# Worked Problems at a Tryptophan-Lined Site: A Minibinder for Penicillin Amidase

Tryptophan is the residue to notice first at this site. Two of them sit on the target's helices, close to a short loop of glycine, histidine, leucine and serine. The target is penicillin amidase from Prochlorococcus, possibly one domain of it, and the binder is a 78-residue minibinder.

Target sequence: MIRSLLLLQLILTSLPVDARPELGVEENKENSTEITRDTEMINLGRDIGWIDATCSWFGWGHLSLENTKTSISVITEEIEKEHGADMYAWVIERTAKRYPSCKLGLPSL

Starting binder: MSEKEKAKRLMQVEYDIYDFMAELIEKKKETDDPEKKERIKKLFDRAFNVALNLLKTPKVEEAEEALEELEKELEEIE

Structure prediction before any mutation:
Amino acid sequence: MIRSLLLLQLILTSLPVDARPELGVEENKENSTEITRDTEMINLGRDIGWIDATCSWFGWGHLSLENTKTSISVITEEIEKEHGADMYAWVIERTAKRYPSCKLGLPSL
Amino acid sequence: MSEKEKAKRLMQVEYDIYDFMAELIEKKKETDDPEKKERIKKLFDRAFNVALNLLKTPKVEEAEEALEELEKELEEIE
Repeated sequence: MIRSLLLLQLILTSLPVDARPELGVEENKENSTEITRDTEMINLGRDIGWIDATCSWFGWGHLSLENTKTSISVITEEIEKEHGADMYAWVIERTAKRYPSCKLGLPSL
Repeated sequence: MSEKEKAKRLMQVEYDIYDFMAELIEKKKETDDPEKKERIKKLFDRAFNVALNLLKTPKVEEAEEALEELEKELEEIE
């Protein structure tokens, strides 16, 4: 069992899962193709983390505005595609609040 | 390779790329040599593109090989 992972999983899954015990349980019929939900949530966290890193590097002068805009466009397009327009808007608004200078690299809503 | 093993390797290589880029930022600060700074900047840009391509197309083995090459190149910078 993944008891040592429970602390991380409690943080990641306890809120959005709502009724899913854990987790991780009924997964049997869902092999490689049905693992995508867990992968999508992990990828969302990674995508947001990479946006944060991109904006930090831009603010510190390590990344150009053009590379910042390109990176954010690629990542947010994947977020919208996998998680919908509400998540896309939330990510952009969140990023603008956390990284005011990064507003120059954000897509328009 | 199983899907769980692939996911683990993907997470690991992404963390390793991030750590490498953070190391490059620190090493760039530690030197005043403009040629060394430029070589470090080129490594940073390449590592960034490896990470971005990995987000678009998760080819874990290619990213691992690219990172290993970048790490060797950093060791050669004096």

The tryptophans are the target's W50 and W57, and the loop runs from G61 to S64. Helical residues N67, S71, V74 and I75 lie further along the chain.

All structures here are computed, and each verdict on binding is a model's rating of the interface, not a measurement. Whether any design really binds is unknown.

Each trial alters the template, meaning the best design so far, and its changes are kept only if the result is predicted to bind better. The starting design has no pose the model is sure of, so its contacts cannot be read.

## The binder's two helices

Problem 1. F48 lies on the binder's helix 2. What happens with F48D, which trades an aromatic ring for a short acid?

Solution. F48D is predicted to bind worse, and the template stands. Neither version settles into a reliable pose, so no contact explains the result. A likely reason is that a negative charge is a poor substitute for a greasy ring beside a surface rich in tryptophan.

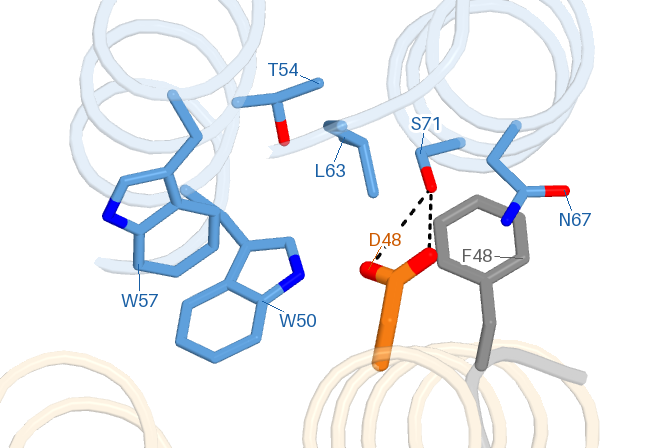
Close-up of F48D, with the old side chain gray, the new one orange and the target's W50, T54, W57, L63, N67 and S71 blue. Here and below, any dashes link polar atoms that lie close in one sampled model; the text follows the consensus of the predictions, so the two can differ.

Problem 2. I25 is on helix 1 and P58 is in a loop of the binder. How does the pair I25A/P58G fare?

Solution. By the model, the double variant is less likely to bind, so neither change is kept. The pose remains uncertain. Alanine offers less greasy surface than isoleucine, and glycine is more flexible than proline; either could contribute, and the trial cannot separate them.

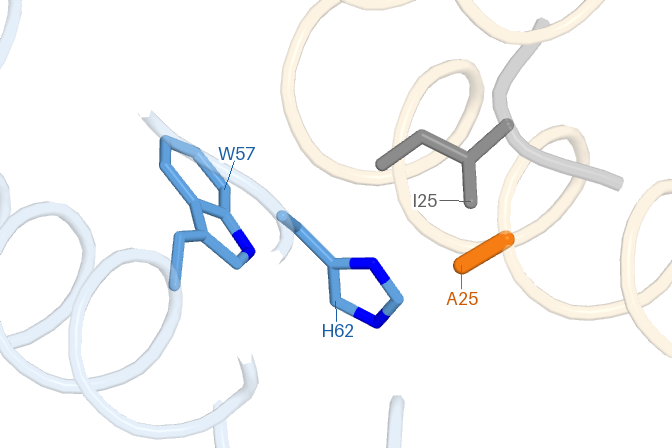
Close-up of I25A, with the target's W57 and H62.

Problem 3. M11 sits on helix 1 and F44 on helix 2. What does M11Y/F44R do?

Solution. The modelled interface deteriorates, and the template is unchanged. With no dependable pose before or after, the cause stays open. F44R swaps a neutral ring for a long positive charge, which may cost greasy contact, but M11Y came with it and may share the blame.

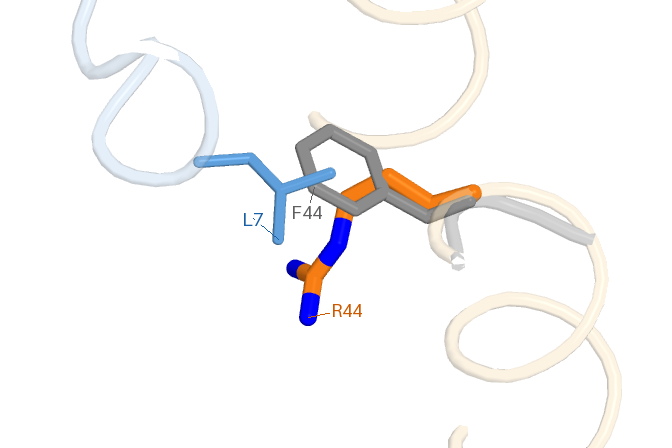
Close-up of F44R, the old binder laid onto the new pose, with the target's L7.

Problem 4. Two helix 1 residues change together in E14G/M21K. Does the template gain or lose?

Solution. It loses: the variant is predicted to bind worse and is dropped. Again there are no trustworthy contacts to compare. Glycine tends to loosen a helix, and lysine brings charge where methionine was greasy, so both changes are plausible culprits.

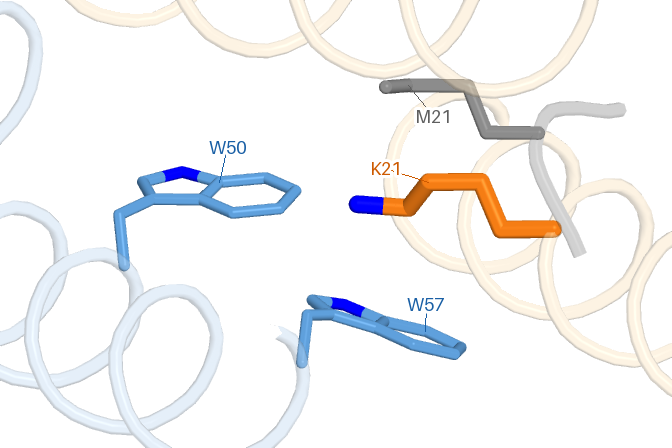
Close-up of M21K, with the target's W50 and W57.

Problem 5. F44Y keeps the ring at position 44 and adds only a hydroxyl. Is that small change tolerated?

Solution. Not by the model, which rates the variant less likely to bind; F44 stays. This change was made alone, so the loss belongs to it. The added polar group may be unwelcome, though without a settled pose the contacts cannot confirm that.

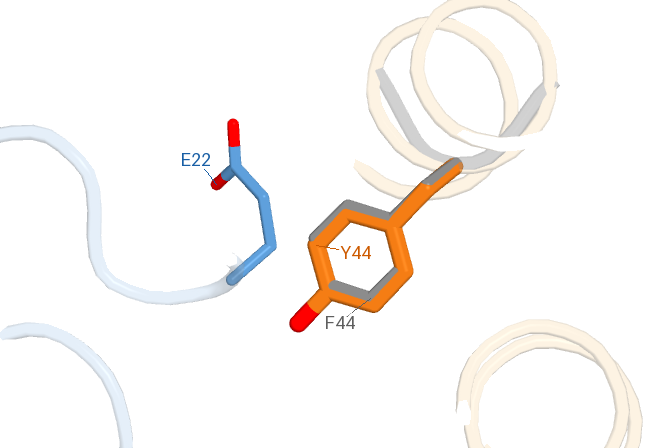
Close-up of F44Y, the old binder laid onto the new pose, with the target's E22.

## Around the loop from H62 to S64

Problem 6. D45 is on helix 2, next to F44. D45N keeps the size and removes the charge. What follows?

Solution. The modelled interface improves greatly, and D45N becomes part of the template. A confident pose now appears. In it, N45 hydrogen-bonds to the backbone of the target's H62 and S64 and to the side chains of S64 and N67, and it packs against L63. An amide can both donate and accept hydrogen bonds, whereas a carboxylate can only accept; that probably suits this polar stretch.

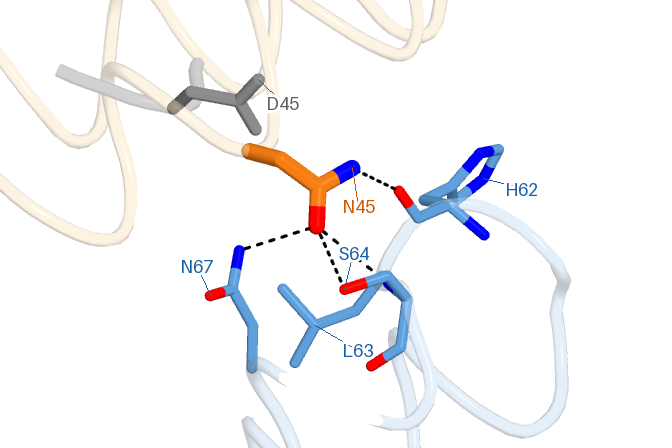
Close-up of D45N, with the target's H62, L63, S64 and N67.

Problem 7. On the new template, F44I replaces the ring with a branched, greasy chain. Is greasiness enough?

Solution. Apparently not: F44I is predicted to bind far worse and is rejected. F44 had been lying against the target's W57, H62 and L63, and with isoleucine the confident pose is gone. The flat aromatic face seems to matter here, beyond greasiness alone.

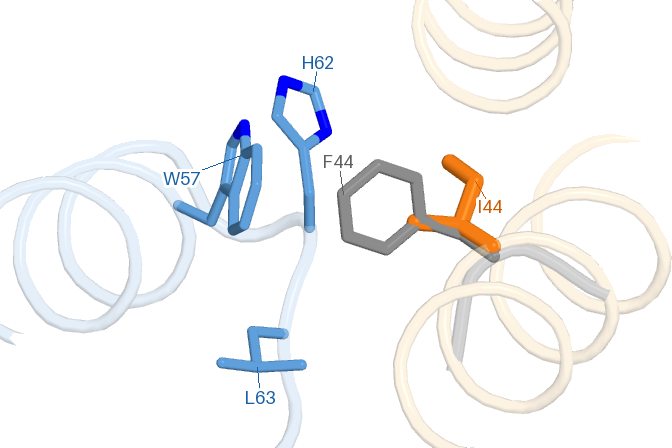
Close-up of F44I, the variant laid onto the earlier design's pose, with the target's W57, H62 and L63.

Problem 8. Y18 is on helix 1. Y18F removes its hydroxyl and nothing else. What is the effect?

Solution. The variant is less likely to bind, by the model, so Y18 remains. The contacts do not explain why. Y18 touches the target's W50, while F18 reaches L7, I11, W50 and W57, and the binder's L55 gains I75. More contacts, then, do not guarantee a better prediction.

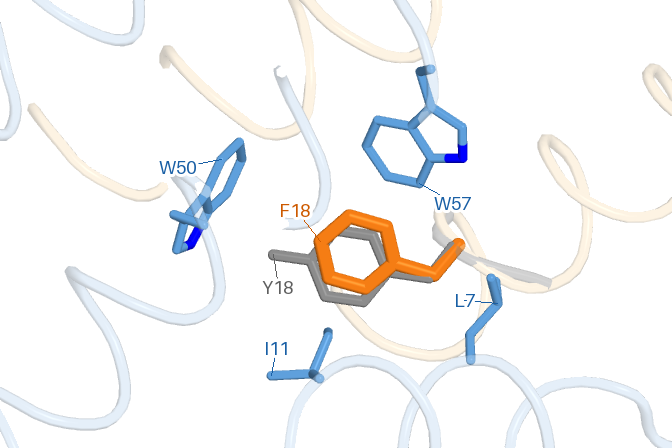
Close-up of Y18F, the old binder laid onto the new pose, with the target's L7, I11, W50 and W57.

Problem 9. N45Q keeps the amide but lengthens the side chain by one carbon. Does the extra reach help or hurt?

Solution. It hurts badly: the modelled interface deteriorates sharply, and N45 is retained. The hydrogen bonds to H62, S64 and N67 and the packing on L63 vanish along with the confident pose. Since the chemical group is the same, length is the likely problem.

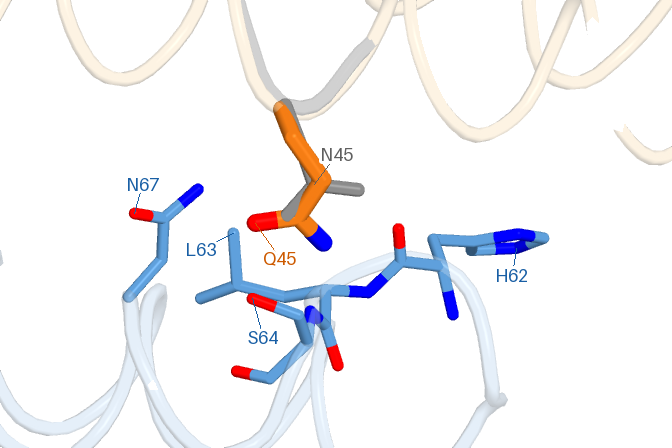
Close-up of N45Q, the variant laid onto the earlier design's pose, with the target's H62, L63, S64 and N67.

Problem 10. N45D/F48Y restores the acid at 45 and adds a hydroxyl to the ring at 48. How does the pair do?

Solution. It is predicted to bind far worse, and both changes are discarded. The template's N45 contacts disappear, as does F48's packing on the target's W50, W57, L63, N67 and S71, because no confident pose survives. Trial 6 makes the returning charge a natural suspect, but this trial alone cannot clear F48Y.

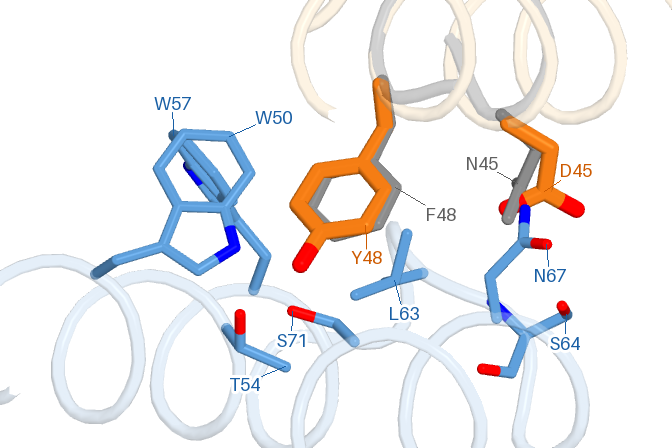
Close-up of N45D and F48Y, the variant laid onto the earlier design's pose, with the target's W50, T54, W57, L63, S64, N67 and S71.

## The G61 and H62 end of the loop

Problem 11. K28 is on helix 1. What does K28G, which strips away the whole side chain, do?

Solution. By the model, the variant is far less likely to bind, so K28 stays. Its side chain had hydrogen-bonded to the backbone of the target's G61. Glycine has no side chain to do this and may also loosen the helix; the confident pose is lost.

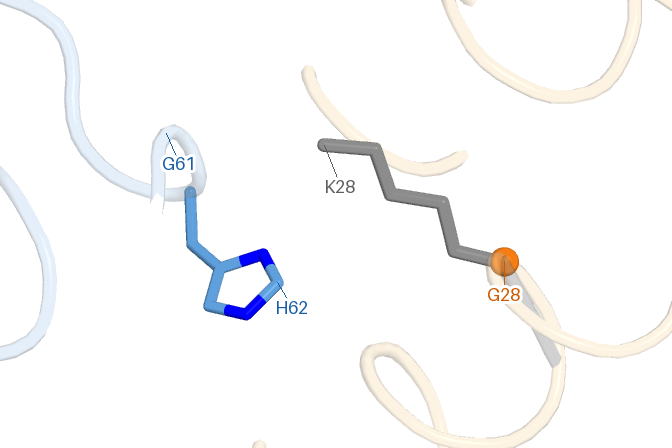
Close-up of K28G, the variant laid onto the earlier design's pose, with the target's G61 and H62.

Problem 12. K28Q/L52V shortens one residue on each helix. Can the template absorb both?

Solution. No, the modelled interface becomes much worse, and neither is adopted. The pose shifts. Q28 loses the G61 bond and only grazes H62, while V52 gives up L52's packing on W50 and keeps a faint touch on S71. New contacts from F48 to T54 and L55 to I75 do not compensate. Shorter reach may be the common fault, but the shares cannot be divided.

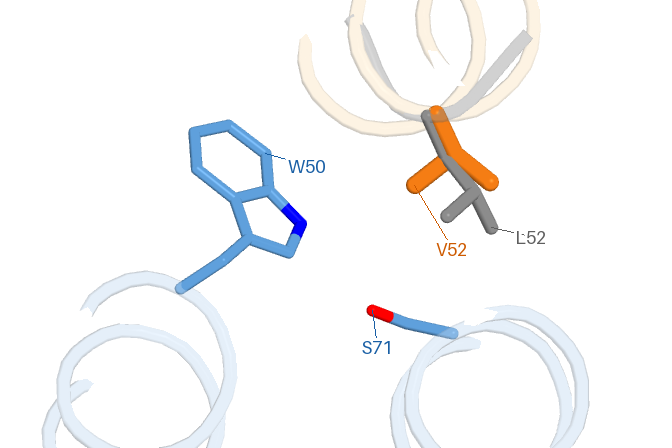
Close-up of L52V, the old binder laid onto the new pose, with the target's W50 and S71.

Problem 13. I25Q puts a polar amide in place of a greasy side chain on helix 1. What changes?

Solution. I25Q is predicted to bind worse, and I25 is kept. Both residues pack on the target's H62, though the pose shifts, so the listed contact does not account for the loss. Polarity at a spot that favors greasy contact is a possible reason.

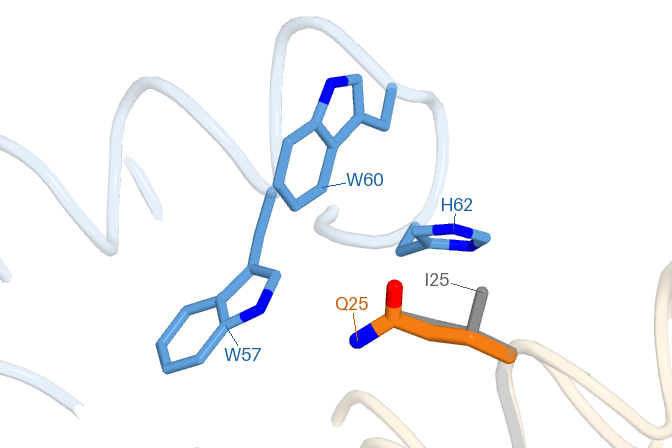
Close-up of I25Q, the old binder laid onto the new pose, with the target's W57, W60 and H62.

## The helical patch from W50 to I75

Problem 14. F48H keeps an aromatic ring but makes it smaller and more polar. Is that a fair exchange?

Solution. The model says it is a very poor one: binding is predicted to be far worse, and F48 stays. H48 gains a hydrogen bond to the target's S71 and still packs on W57 and L63, but loses W50 and N67. Elsewhere, K28 loses its G61 bond, and N45 loses H62's backbone and L63. E14 to R46 and L55 to I75 are the gains. The smaller ring probably fills the site less well.

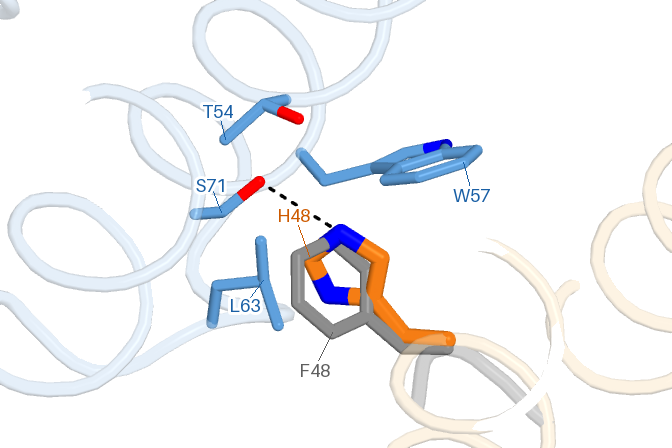
Close-up of F48H, the old binder laid onto the new pose, with the target's T54, W57, L63 and S71.

Problem 15. L52, on helix 2, becomes a larger aromatic residue in L52F. How does the template respond?

Solution. The modelled interface improves, and L52F is carried forward. L52 touched the target's W50 and S71; F52 keeps both and adds V74 and I75. The pose shifts, with F48 now reaching T54 and L55 reaching R46. The bigger greasy surface likely helps.

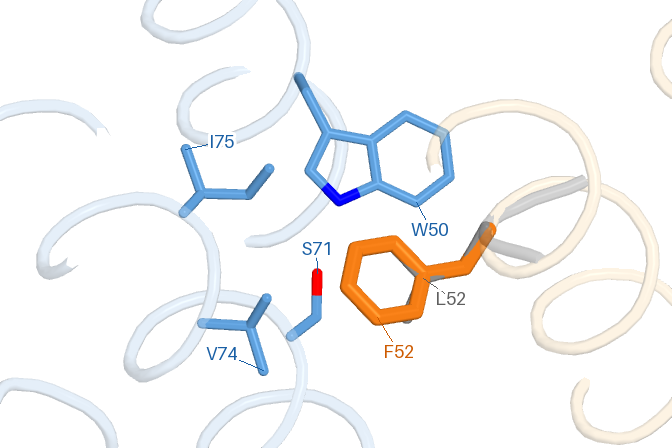
Close-up of L52F, the old binder laid onto the new pose, with the target's W50, S71, V74 and I75.

Problem 16. A7G/F48W trims a helix 1 residue and enlarges the ring at 48. Is bigger better here too?

Solution. Not in this pairing, which is far less likely to bind, by the model; the template holds. W48 keeps W50, W57, L63 and N67 but loses T54 and S71. Y18 also loses W57, and A51 loses W50. Tryptophan may be too bulky here. Position 7 has no steady contact with the target in either version, yet A7G cannot be ruled out as a contributor.

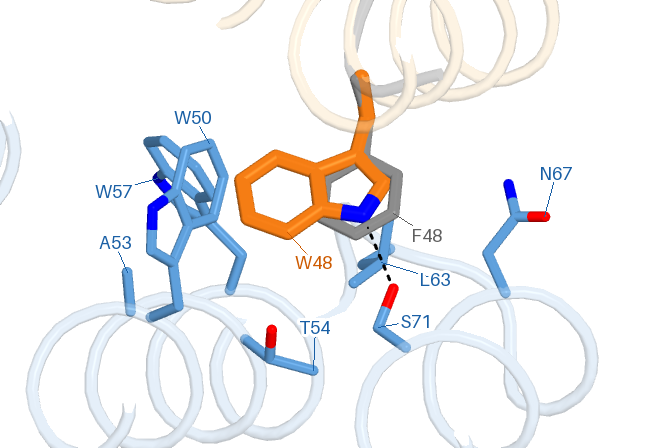
Close-up of F48W, with the target's W50, A53, T54, W57, L63, N67 and S71.

Problem 17. F48Y/N49M adds a hydroxyl at 48 and replaces a polar residue with a greasy one at 49, both on helix 2. What is the result?

Solution. The pair is predicted to bind better, and both changes join the template. Y48 keeps all of F48's packing and adds hydrogen bonds to the target's W50, T54 and S71. M49 packs on N67, where N49 had hydrogen-bonded, and the binder's D19 gains a salt bridge with R3. A ring that also offers a polar group seems to suit this mixed surface, but the gain belongs to the pair.

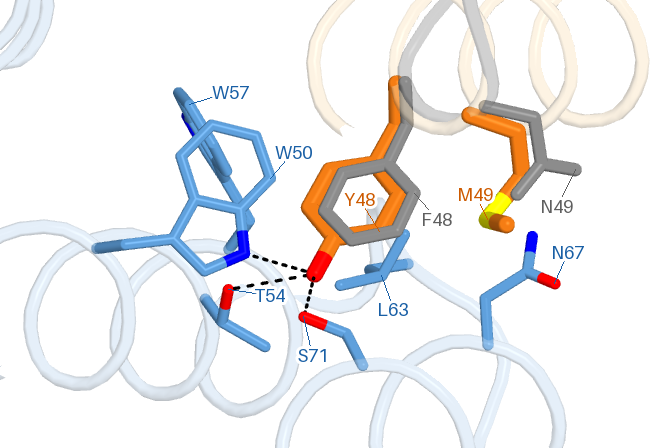
Close-up of F48Y and N49M, with the target's W50, T54, W57, L63, N67 and S71.

The last template is the overall best, predicted to bind far better than the start. It carries D45N, F48Y, N49M and L52F.

Final binder: MSEKEKAKRLMQVEYDIYDFMAELIEKKKETDDPEKKERIKKLFNRAYMVAFNLLKTPKVEEAEEALEELEKELEEIE

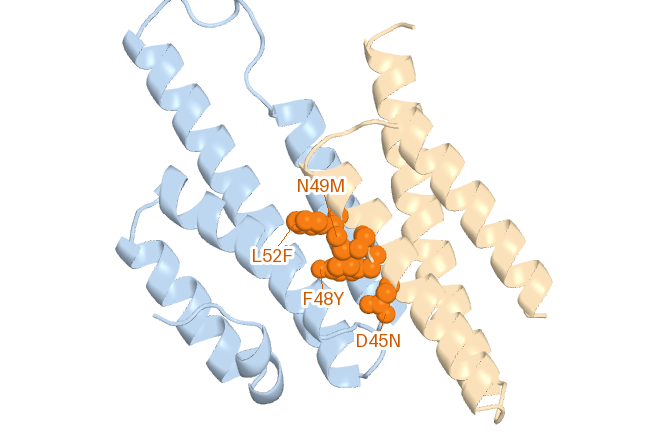
The whole final complex, with the target pale blue, the binder pale orange and the side chains that differ from the start shown as orange spheres.

## What this target wants from a binder

The predictions favor a helix 2 that carries most of the interface. Position 45 wants a short, neutral amide for the loop at H62 to S64 and for N67: the acid and the longer amide both fare worse. Position 44 wants phenylalanine against W57, H62 and L63, since tyrosine and isoleucine each lose ground.

Position 48 wants a ring of the right size among W50, T54, W57, L63, N67 and S71. Aspartate and histidine do worse alone, and tryptophan does worse alongside A7G. Tyrosine looks good beside N45 and M49, though its own share is unproven. Position 52 favors a large aromatic side chain that reaches V74 and I75.

On helix 1, K28 should keep its long, hydrogen-bonding side chain for G61, I25 its greasy one near H62, and Y18 its hydroxyl, for reasons the contacts leave unclear.

What to avoid, on these predictions, is charge at 45 or 48, lost reach at 28, and judging a change by its number of contacts alone.